# Editing a nanobody against a Bradyrhizobium DUF6894 protein

Our target was a DUF6894 domain-containing protein from Bradyrhizobium: MMIRYFFDIRDDQELYPDEDGIEFSTQREAEMEAAHTLAGLARDLAGQEDRPDVAVEVRTEAGRLFQAALIFEANRSK

Our starting binder was this nanobody, numbered sequentially along its chain: DVQLVESGGGLVQPGGSLRLSCAASGFENRYAVFGWFRQAPGKEREFIGAINLLGDSTYYADSEQGRFTISRDNSKNTLYLQMNSLRPEDTAVYYCAKGPVVLFGRFSAENFKYWGQGTLVTVSS

Co-folded model of the target and the binder:
Amino acid sequence: MMIRYFFDIRDDQELYPDEDGIEFSTQREAEMEAAHTLAGLARDLAGQEDRPDVAVEVRTEAGRLFQAALIFEANRSK
Amino acid sequence: DVQLVESGGGLVQPGGSLRLSCAASGFENRYAVFGWFRQAPGKEREFIGAINLLGDSTYYADSEQGRFTISRDNSKNTLYLQMNSLRPEDTAVYYCAKGPVVLFGRFSAENFKYWGQGTLVTVSS
Repeated sequence: MMIRYFFDIRDDQELYPDEDGIEFSTQREAEMEAAHTLAGLARDLAGQEDRPDVAVEVRTEAGRLFQAALIFEANRSK
Repeated sequence: DVQLVESGGGLVQPGGSLRLSCAASGFENRYAVFGWFRQAPGKEREFIGAINLLGDSTYYADSEQGRFTISRDNSKNTLYLQMNSLRPEDTAVYYCAKGPVVLFGRFSAENFKYWGQGTLVTVSS
């Protein structure tokens, strides 16, 4: 049985909804996809001076399930 | 309402070069991913490569042979596909497409919601 999971991106400024979603047969697969997505965001954000905290918020049509977040150490001196 | 308009297609001889443009508007998502696809007559759309707006990271299809380069104009919402060493097999309609946030390795046509009308590239003697 496949269930459609939506992977919304939240940063300091707003929420960016996933309009399409991805089907998985288990929530564990969706958890792994959220982690992979967050890792990619971390890679792309590492080179930016203004680095927001970001989260991948995962939902289904039944509602919110979980999130994975990356927290940068703001104000870290060199 | 997202709008994508490709341009720059035309007739070019084998070995030549061509730069395609995609004017993109109507979106506010800084995490957007844009892709270039092509479709030869009688074939399915073929992924060429993608660029994300967040880090200007580019991704190319495994079958890509280093002849094509994707770039973006930072001062304008314009994406480019530079095609070099063109061959008759590159003859196709070329499409610009916008996908949902963060696809990382999932660059099939079904994951892209918005498409331009396409621009024809013909490579012939």

Every structure, and every verdict on whether binding rose, fell or held, was computed rather than measured.

## Tyr31→Arg, Tyr59→Trp and Phe104→Met

The first mutant combined Tyr31→Arg, Tyr59→Trp and Phe104→Met. In the binder's CDR1 loop, Tyr31 lay against target Ile9, Tyr16 and Leu41 and hydrogen-bonded to Asp11. Tyr59 in CDR2 and Phe104 in CDR3 only grazed the target's helix.

Predicted binding suffered, and we kept the parent sequence. The mutant could not be placed reliably on the target. Arginine may have suited that largely hydrophobic patch poorly, but any of the edits could have been responsible.

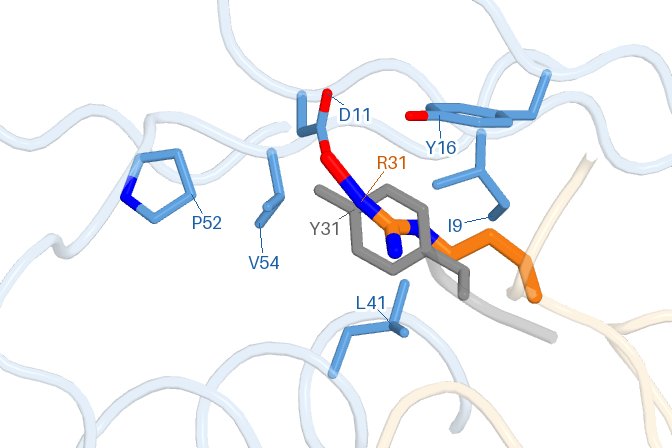
Tyr31→Arg is shown with the old side chain gray, the new one orange, and target residues, including Ile9, Asp11, Tyr16 and Leu41, blue. Throughout, dashed lines are the polar contacts of just the one model drawn; the text counts only contacts that most of the models share.

## Phe34→Tyr and Asn111→Asp

Next came Phe34→Tyr in CDR1 and Asn111→Asp in CDR3. The phenylalanine had no lasting contact with the target, and the asparagine brushed target Asp20.

Against the parent sequence, the pair was predicted to leave binding about the same, and it was set aside. Neither new residue engaged the target steadily, which probably explains the indifference.

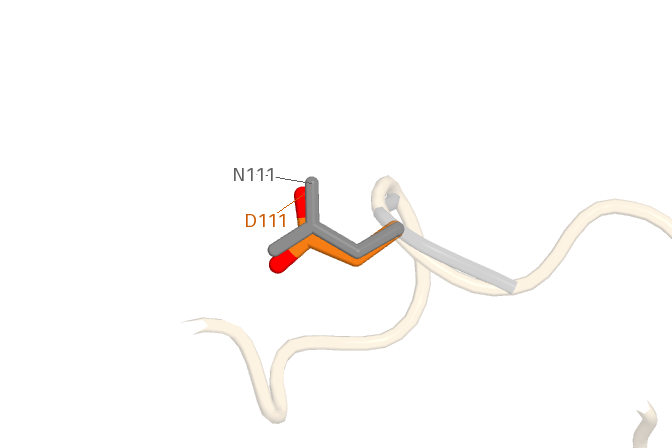
Asn111→Asp is shown with the old binder laid onto the new pose and no target residue near enough to draw.

## Leu54→Ile

Leu54→Ile altered a CDR2 residue that rested on target Asp44 and Leu45 and made a backbone hydrogen bond to Gln48.

With this edit, predicted affinity held steady, and the parent sequence stayed. Isoleucine kept the packing but lost the hydrogen bond, while binder Val102 reached target Glu33. These small changes may have offset each other.

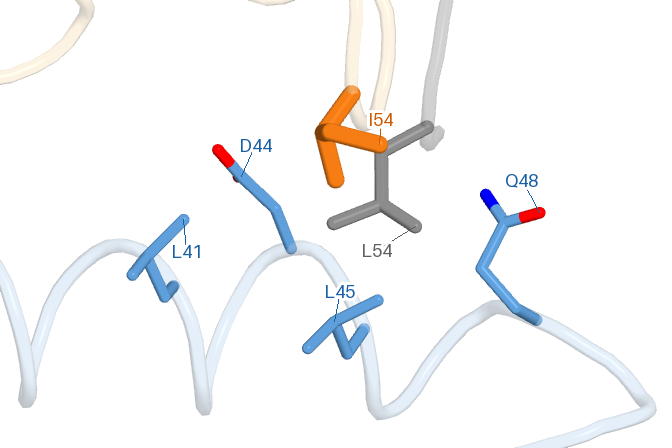
Leu54→Ile appears with target Leu41, Asp44, Leu45 and Gln48.

## Asn52→Tyr and Ser108→Lys

This mutant paired Asn52→Tyr in CDR2 with Ser108→Lys in CDR3. The asparagine hydrogen-bonded to target Asp44, whereas the serine had no regular partner on the target.

Introducing these edits raised predicted binding, and the mutant became the parent sequence. The contacts did not explain why: the tyrosine only skimmed target Asp44, and the lysine made no persistent contact. Neither edit could be credited alone.

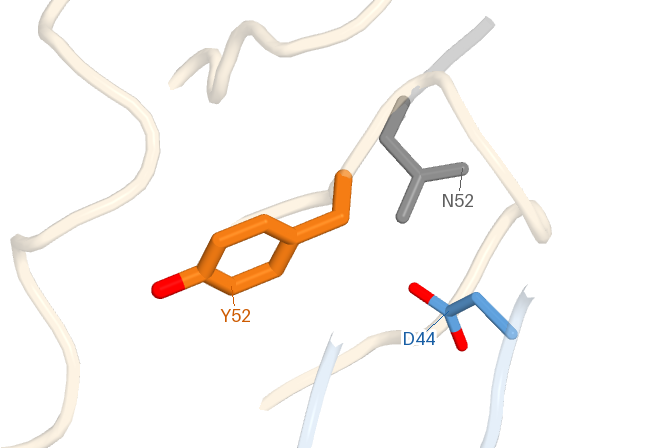
Asn52→Tyr appears beside target Asp44.

## Val101→Thr

Val101→Thr swapped a methyl group for a hydroxyl in CDR3, where the valine leaned on target Ile9.

Modelled binding was essentially unaffected, so valine stayed. Threonine still met target Ile9, presumably because it shares valine's branched shape, but it found no hydrogen bond to the target. Next door, binder Val102 lost touch with target Phe7 and Ile22.

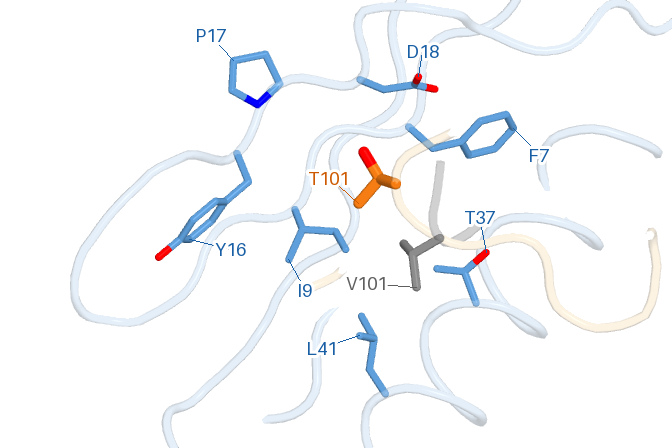
Val101→Thr is drawn among target residues including Phe7, Ile9, Tyr16 and Asp18.

## Gly99→Asn, Pro100→Lys and Phe104→Tyr

CDR3 then received Gly99→Asn, Pro100→Lys and Phe104→Tyr. The glycine brushed target Asp20, the proline sat against it, and the phenylalanine by now rested on target His36 and Thr37.

The trio was predicted to make a better binder and was carried forward. Binder Asn99 made no steady contact, but Lys100 formed a salt bridge with target Glu19. Binder Tyr104 stretched along the target helix over Thr37, Gly40, Leu41 and Asp44, hydrogen-bonding to Asp44 and the backbone of Gly40, with backbone hydrogen bonds to His36 and Thr37 too. Both the added hydroxyl and a positive charge beside an acidic loop plausibly helped.

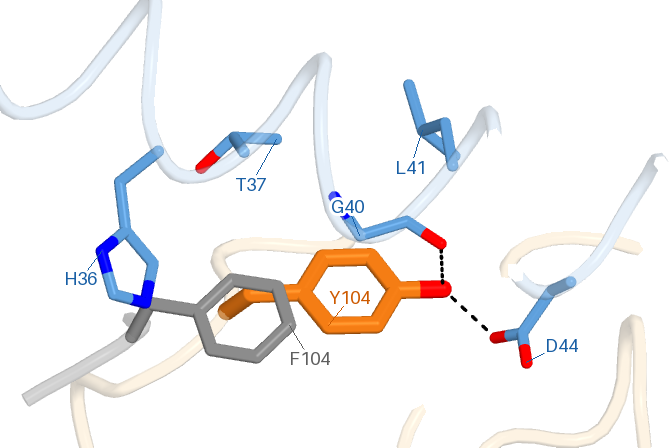
Phe104→Tyr appears with target His36, Thr37, Gly40, Leu41 and Asp44.

## Gly55→Glu and Arg106→Gln

Gly55→Glu in CDR2 came with Arg106→Gln in CDR3. The glycine lay at the fringe of target Asp44 and Gln48, while the arginine spread across target Ile22, Phe24 and Glu33.

With these edits aboard, expected affinity fell, and both were dropped. The glutamate met target Asp44 and hydrogen-bonded to Gln48, while the glutamine retained only target Glu33. Losing arginine's reach and charge, or putting one acid beside another, could have been the cost.

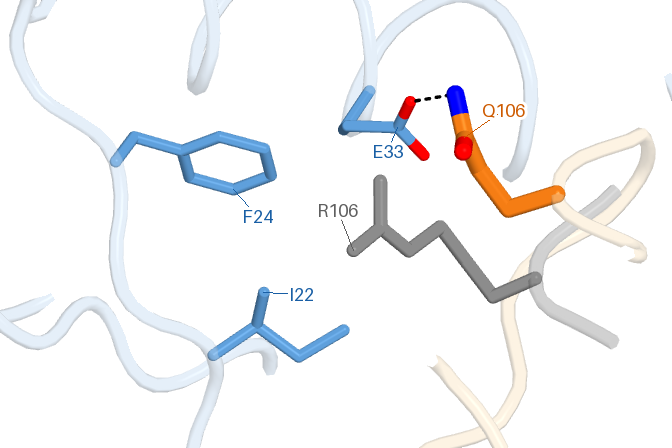
Arg106→Gln is shown with target Ile22, Phe24 and Glu33.

## Leu54→Lys and Val102→His

Leu54→Lys and Val102→His put polar side chains at hydrophobic positions. The leucine still touched target Asp44, Leu45 and Gln48, and the valine, in CDR3, touched target Ile9.

Introducing them lowered predicted binding sharply, so the parent sequence stood. Lysine held only target Leu45. Histidine reached target Ile9 and Thr37, but binder Leu103 and Tyr104 each gave up a contact with the helix. Lost packing in CDR2 and crowding in CDR3 were both possible causes.

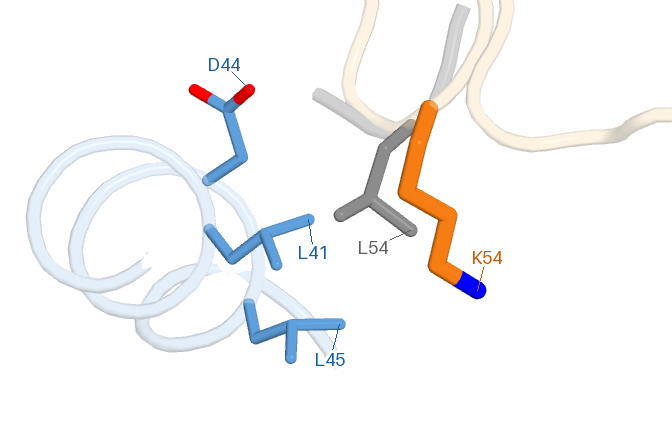
Leu54→Lys is drawn with target Leu41, Asp44 and Leu45.

## Tyr31→Val and Leu103→Ile

The next mutant carried Tyr31→Val and Leu103→Ile. The tyrosine covered target Ile9, Asp11, Tyr16 and Leu41, and the leucine, in CDR3, nestled among target Phe7, Ile22, Glu33 and Thr37.

Computed binding suffered badly, and neither edit was kept. No trustworthy arrangement of the complex emerged. Valine may have been too small to stand in for a ring, though isoleucine's different branching could also have mattered.

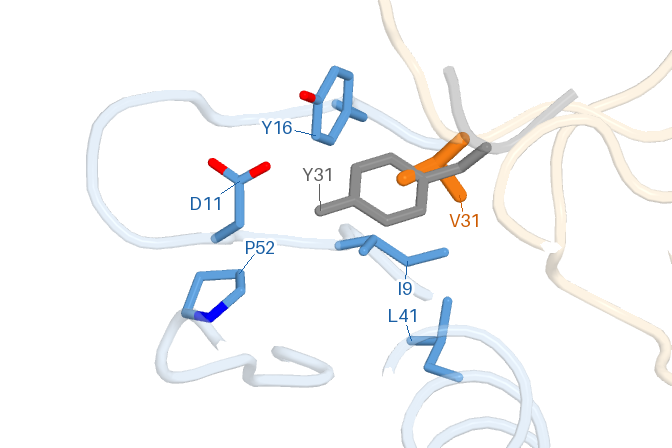
Tyr31→Val appears with target Ile9, Asp11, Tyr16, Leu41 and Pro52.

## Val102→Met and Tyr104→Asn

Val102→Met and Tyr104→Asn changed the residue touching target Ile9 and the one lying along the target helix from His36 to Asp44.

The prediction was a poorer binder than the parent sequence, which we retained. Methionine only grazed target Glu33. Asparagine touched target His36 and hydrogen-bonded to Thr37 but fell short of Gly40, Leu41 and Asp44. Between them, binder Leu103 lost much of its packing, suggesting that this whole stretch had become unseated.

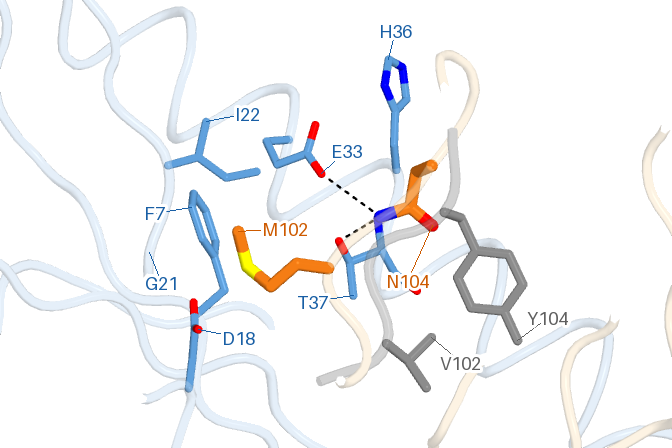
Tyr104→Asn and Val102→Met are shown with target residues including Phe7, Ile22, Glu33, His36 and Thr37.

## Arg30→Val, Gly55→Arg and Tyr104→Asn

Here Arg30→Val and Gly55→Arg accompanied Tyr104→Asn. The CDR1 arginine lightly touched target Asp11, Tyr16, Leu45 and Gln48, the glycine skirted target Asp44 and Gln48, and the tyrosine lined the helix.

Carrying all three, the binder fell steeply in predicted affinity and was discarded. Its position on the target was too uncertain to read contacts from. Removing the tyrosine ring was a reasonable suspect, although the other edits may have added to the damage.

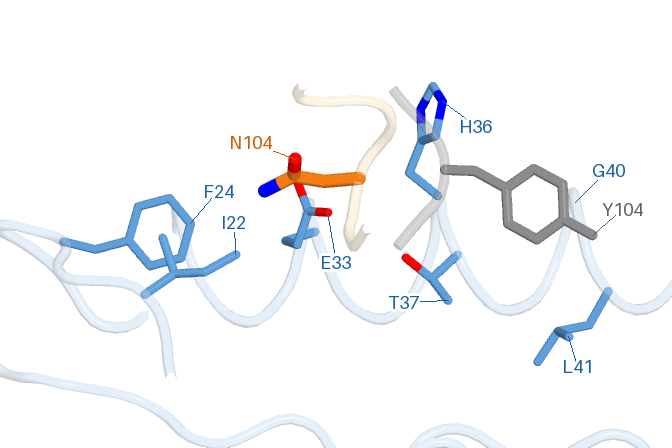
Tyr104→Asn is shown with the mutant laid onto the earlier design's pose, near target residues including His36, Thr37, Gly40 and Leu41.

## Ser57→Gly

Ser57→Gly concerned a CDR2 serine that hydrogen-bonded to target Asp44.

Introducing glycine lowered modelled binding, so serine stayed. The position no longer held the target. Binder Leu54 gained packing against target Gln48, but binder Leu103 and Lys113 lost theirs against target Thr37 and Asp20, respectively. The serine's hydroxyl probably helped anchor the loop, and glycine may also have loosened the backbone.

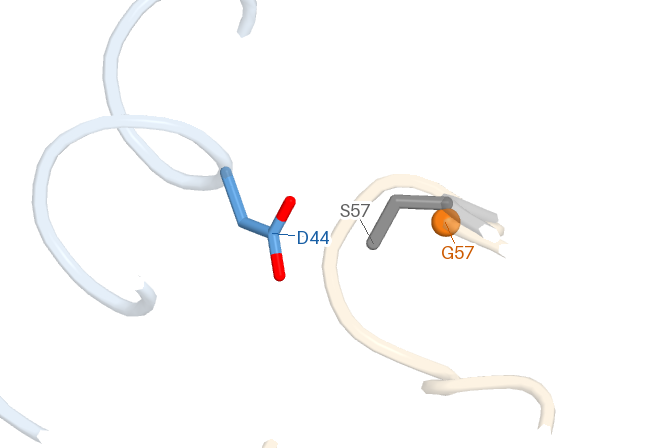
Ser57→Gly appears beside target Asp44.

## Val101→Thr

Val101→Thr came up again, now in a parent sequence with Asn99, Lys100 and Tyr104. Here the valine touched target Ile9 and Asp18.

Predicted binding improved, and threonine was adopted. It settled against target Phe7, Asp18 and Ile22, hydrogen-bonding to Asp18 and the backbone of Gly21, although binder Leu103 let go of target Phe7 and Thr37. The same edit had earlier been neutral, so the remodelled loop had apparently brought partners within reach of the hydroxyl.

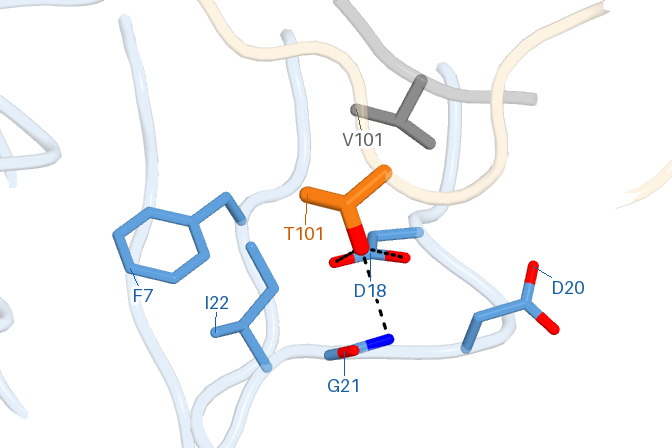
Val101→Thr is shown with the old binder laid onto the new pose, beside target Phe7, Asp18, Asp20, Gly21 and Ile22.

## Lys113→His

Lys113→His edited the far end of CDR3, where the lysine lay against target Asp20 and formed a salt bridge with it.

This edit was predicted to leave a far poorer binder, and it was rejected. Histidine, shorter and mostly uncharged, kept the contact without the salt bridge. Binder Lys100 gained a bridge to target Glu19, but binder Leu54 and Thr101 lost contacts. A charge reaching target Asp20 seemed hard to replace with one nearby.

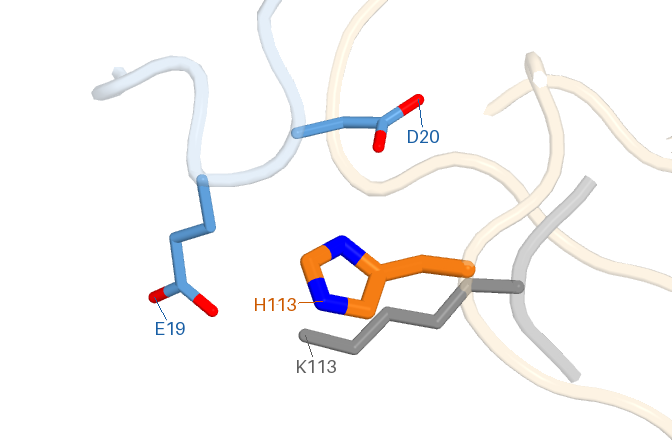
Lys113→His is drawn with target Glu19 and Asp20.

## Asn99→Gly and Tyr104→Phe

Asn99→Gly and Tyr104→Phe restored starting residues. The asparagine had no stable target contact, while the tyrosine ran along the helix, hydrogen-bonded to target His36 and Asp44.

With both reversions, expected affinity fell a long way, and the parent sequence remained. Glycine stayed out of contact, and phenylalanine touched only target Thr37 and Gly40. Binder Thr101 also lost its hydrogen bond to target Asp18. The missing hydroxyl was the likelier cause, but extra flexibility from glycine could not be excluded.

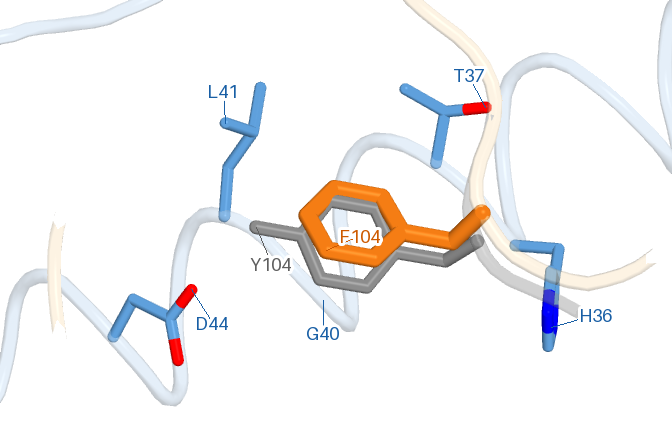
Tyr104→Phe appears with target His36, Thr37, Gly40, Leu41 and Asp44.

## Tyr31→Phe

Tyr31→Phe removed the hydroxyl from the CDR1 residue that covered target Ile9, Asp11, Tyr16 and Leu41 and hydrogen-bonded to Asp11.

Introducing it left predicted binding intact, and the parent sequence kept tyrosine. Phenylalanine preserved all the packing without the hydrogen bond. Taken with the arginine and valine mutants, this suggested that the ring mattered more here than its hydroxyl.

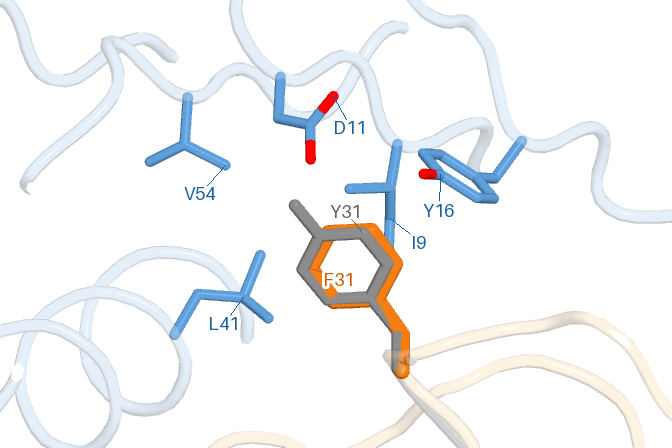
Tyr31→Phe is shown with target Ile9, Asp11, Tyr16, Leu41 and Val54.

## Tyr104→Lys

Tyr104→Lys placed a positive charge where the tyrosine spanned target Thr37, Gly40 and Leu41 and hydrogen-bonded to the acidic Asp44.

Computed binding suffered severely, so tyrosine stayed. Lysine did form a salt bridge with target Asp44, but otherwise touched only Gly40, and binder Leu54 and Thr101 shed contacts. A charge pair evidently could not replace a broad ring lying along the helix.

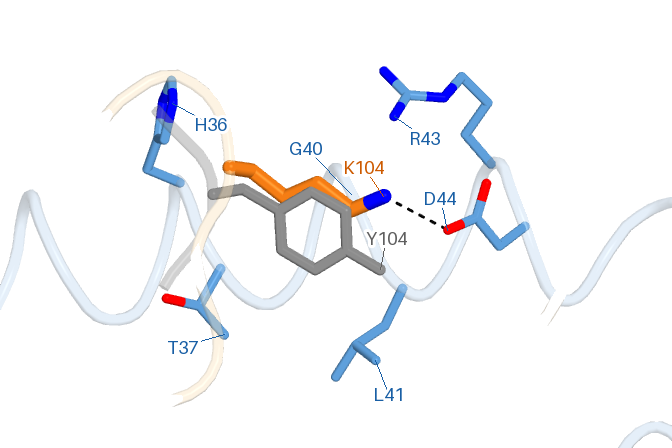
Tyr104→Lys appears with target His36, Thr37, Gly40, Leu41, Arg43 and Asp44.

## Tyr52→Asn and Leu54→Ile

Tyr52→Asn and Leu54→Ile took us back to CDR2. The tyrosine skimmed target Asp44, while the leucine met target Leu41, Asp44 and Leu45 and made its backbone hydrogen bond to Gln48.

Against the parent sequence, this was predicted to be a much weaker binder, and it was dropped. Asparagine regained its hydrogen bond to target Asp44, but isoleucine held only target Leu45, and binder Tyr104 lost its packing against target Asp44. Isoleucine had been tolerated alongside asparagine earlier, so either the altered interface was less forgiving or binder Tyr52 mattered more than its contacts showed.

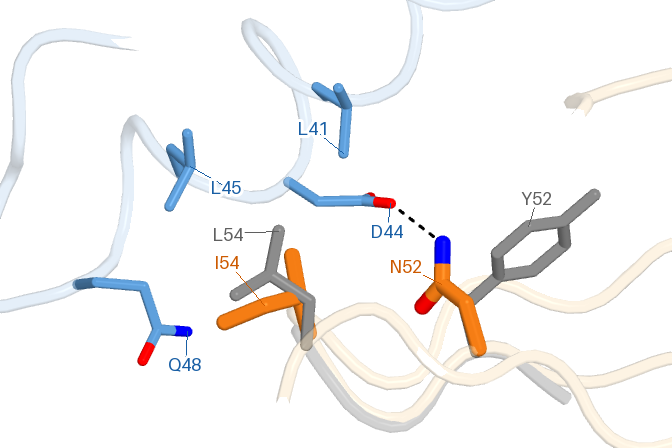
Leu54→Ile and Tyr52→Asn are drawn with target Leu41, Asp44, Leu45 and Gln48.

## Asn52→Tyr, Gly99→Asn, Pro100→Lys, Val101→Thr, Phe104→Tyr and Ser108→Lys together

These edits made up the best design, which had a confidently modelled interface and was predicted to bind far better than the start.

Its sequence was: DVQLVESGGGLVQPGGSLRLSCAASGFENRYAVFGWFRQAPGKEREFIGAIYLLGDSTYYADSEQGRFTISRDNSKNTLYLQMNSLRPEDTAVYYCAKNKTVLYGRFKAENFKYWGQGTLVTVSS

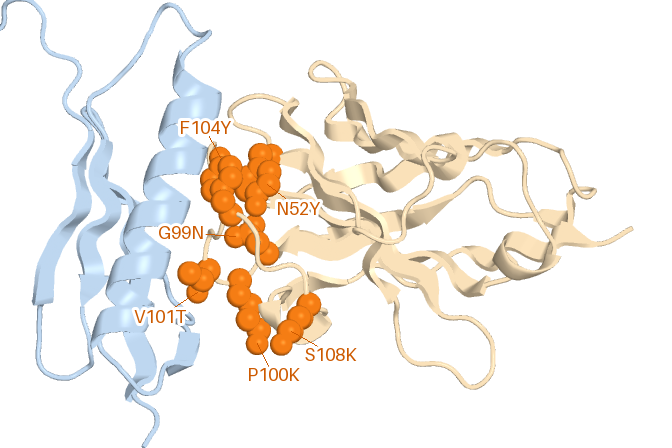
The whole final complex is shown with the target pale blue, the binder pale orange, and side chains that differ from the start as orange spheres.

So what did this target want? In CDR3, the predictions favored tyrosine at 104, combining a ring along the target helix with a hydrogen bond to Asp44. Once the surrounding loop had changed, they favored threonine at 101, bonding to target Asp18 and Gly21. The best design also kept hydrophobic Val102 and Leu103 against target Ile9 and Ile22, and set positive side chains opposite acids: binder Lys113 and Lys100 at target Asp20, and binder Arg106 at target Glu33. Of those charges, only Lys113 was tested alone.

In the other loops, the predictions favored an aromatic ring at 31, either tyrosine or phenylalanine, leucine at 54 against the helix, and serine at 57 to bond with target Asp44. Binder Tyr52 and Lys108 were favored as a pair, for unclear reasons.

They disfavored mutants that removed the ring at 31 or 104, the hydroxyl at 57 or the charge at 113, and those that gained a polar contact while giving up broad packing.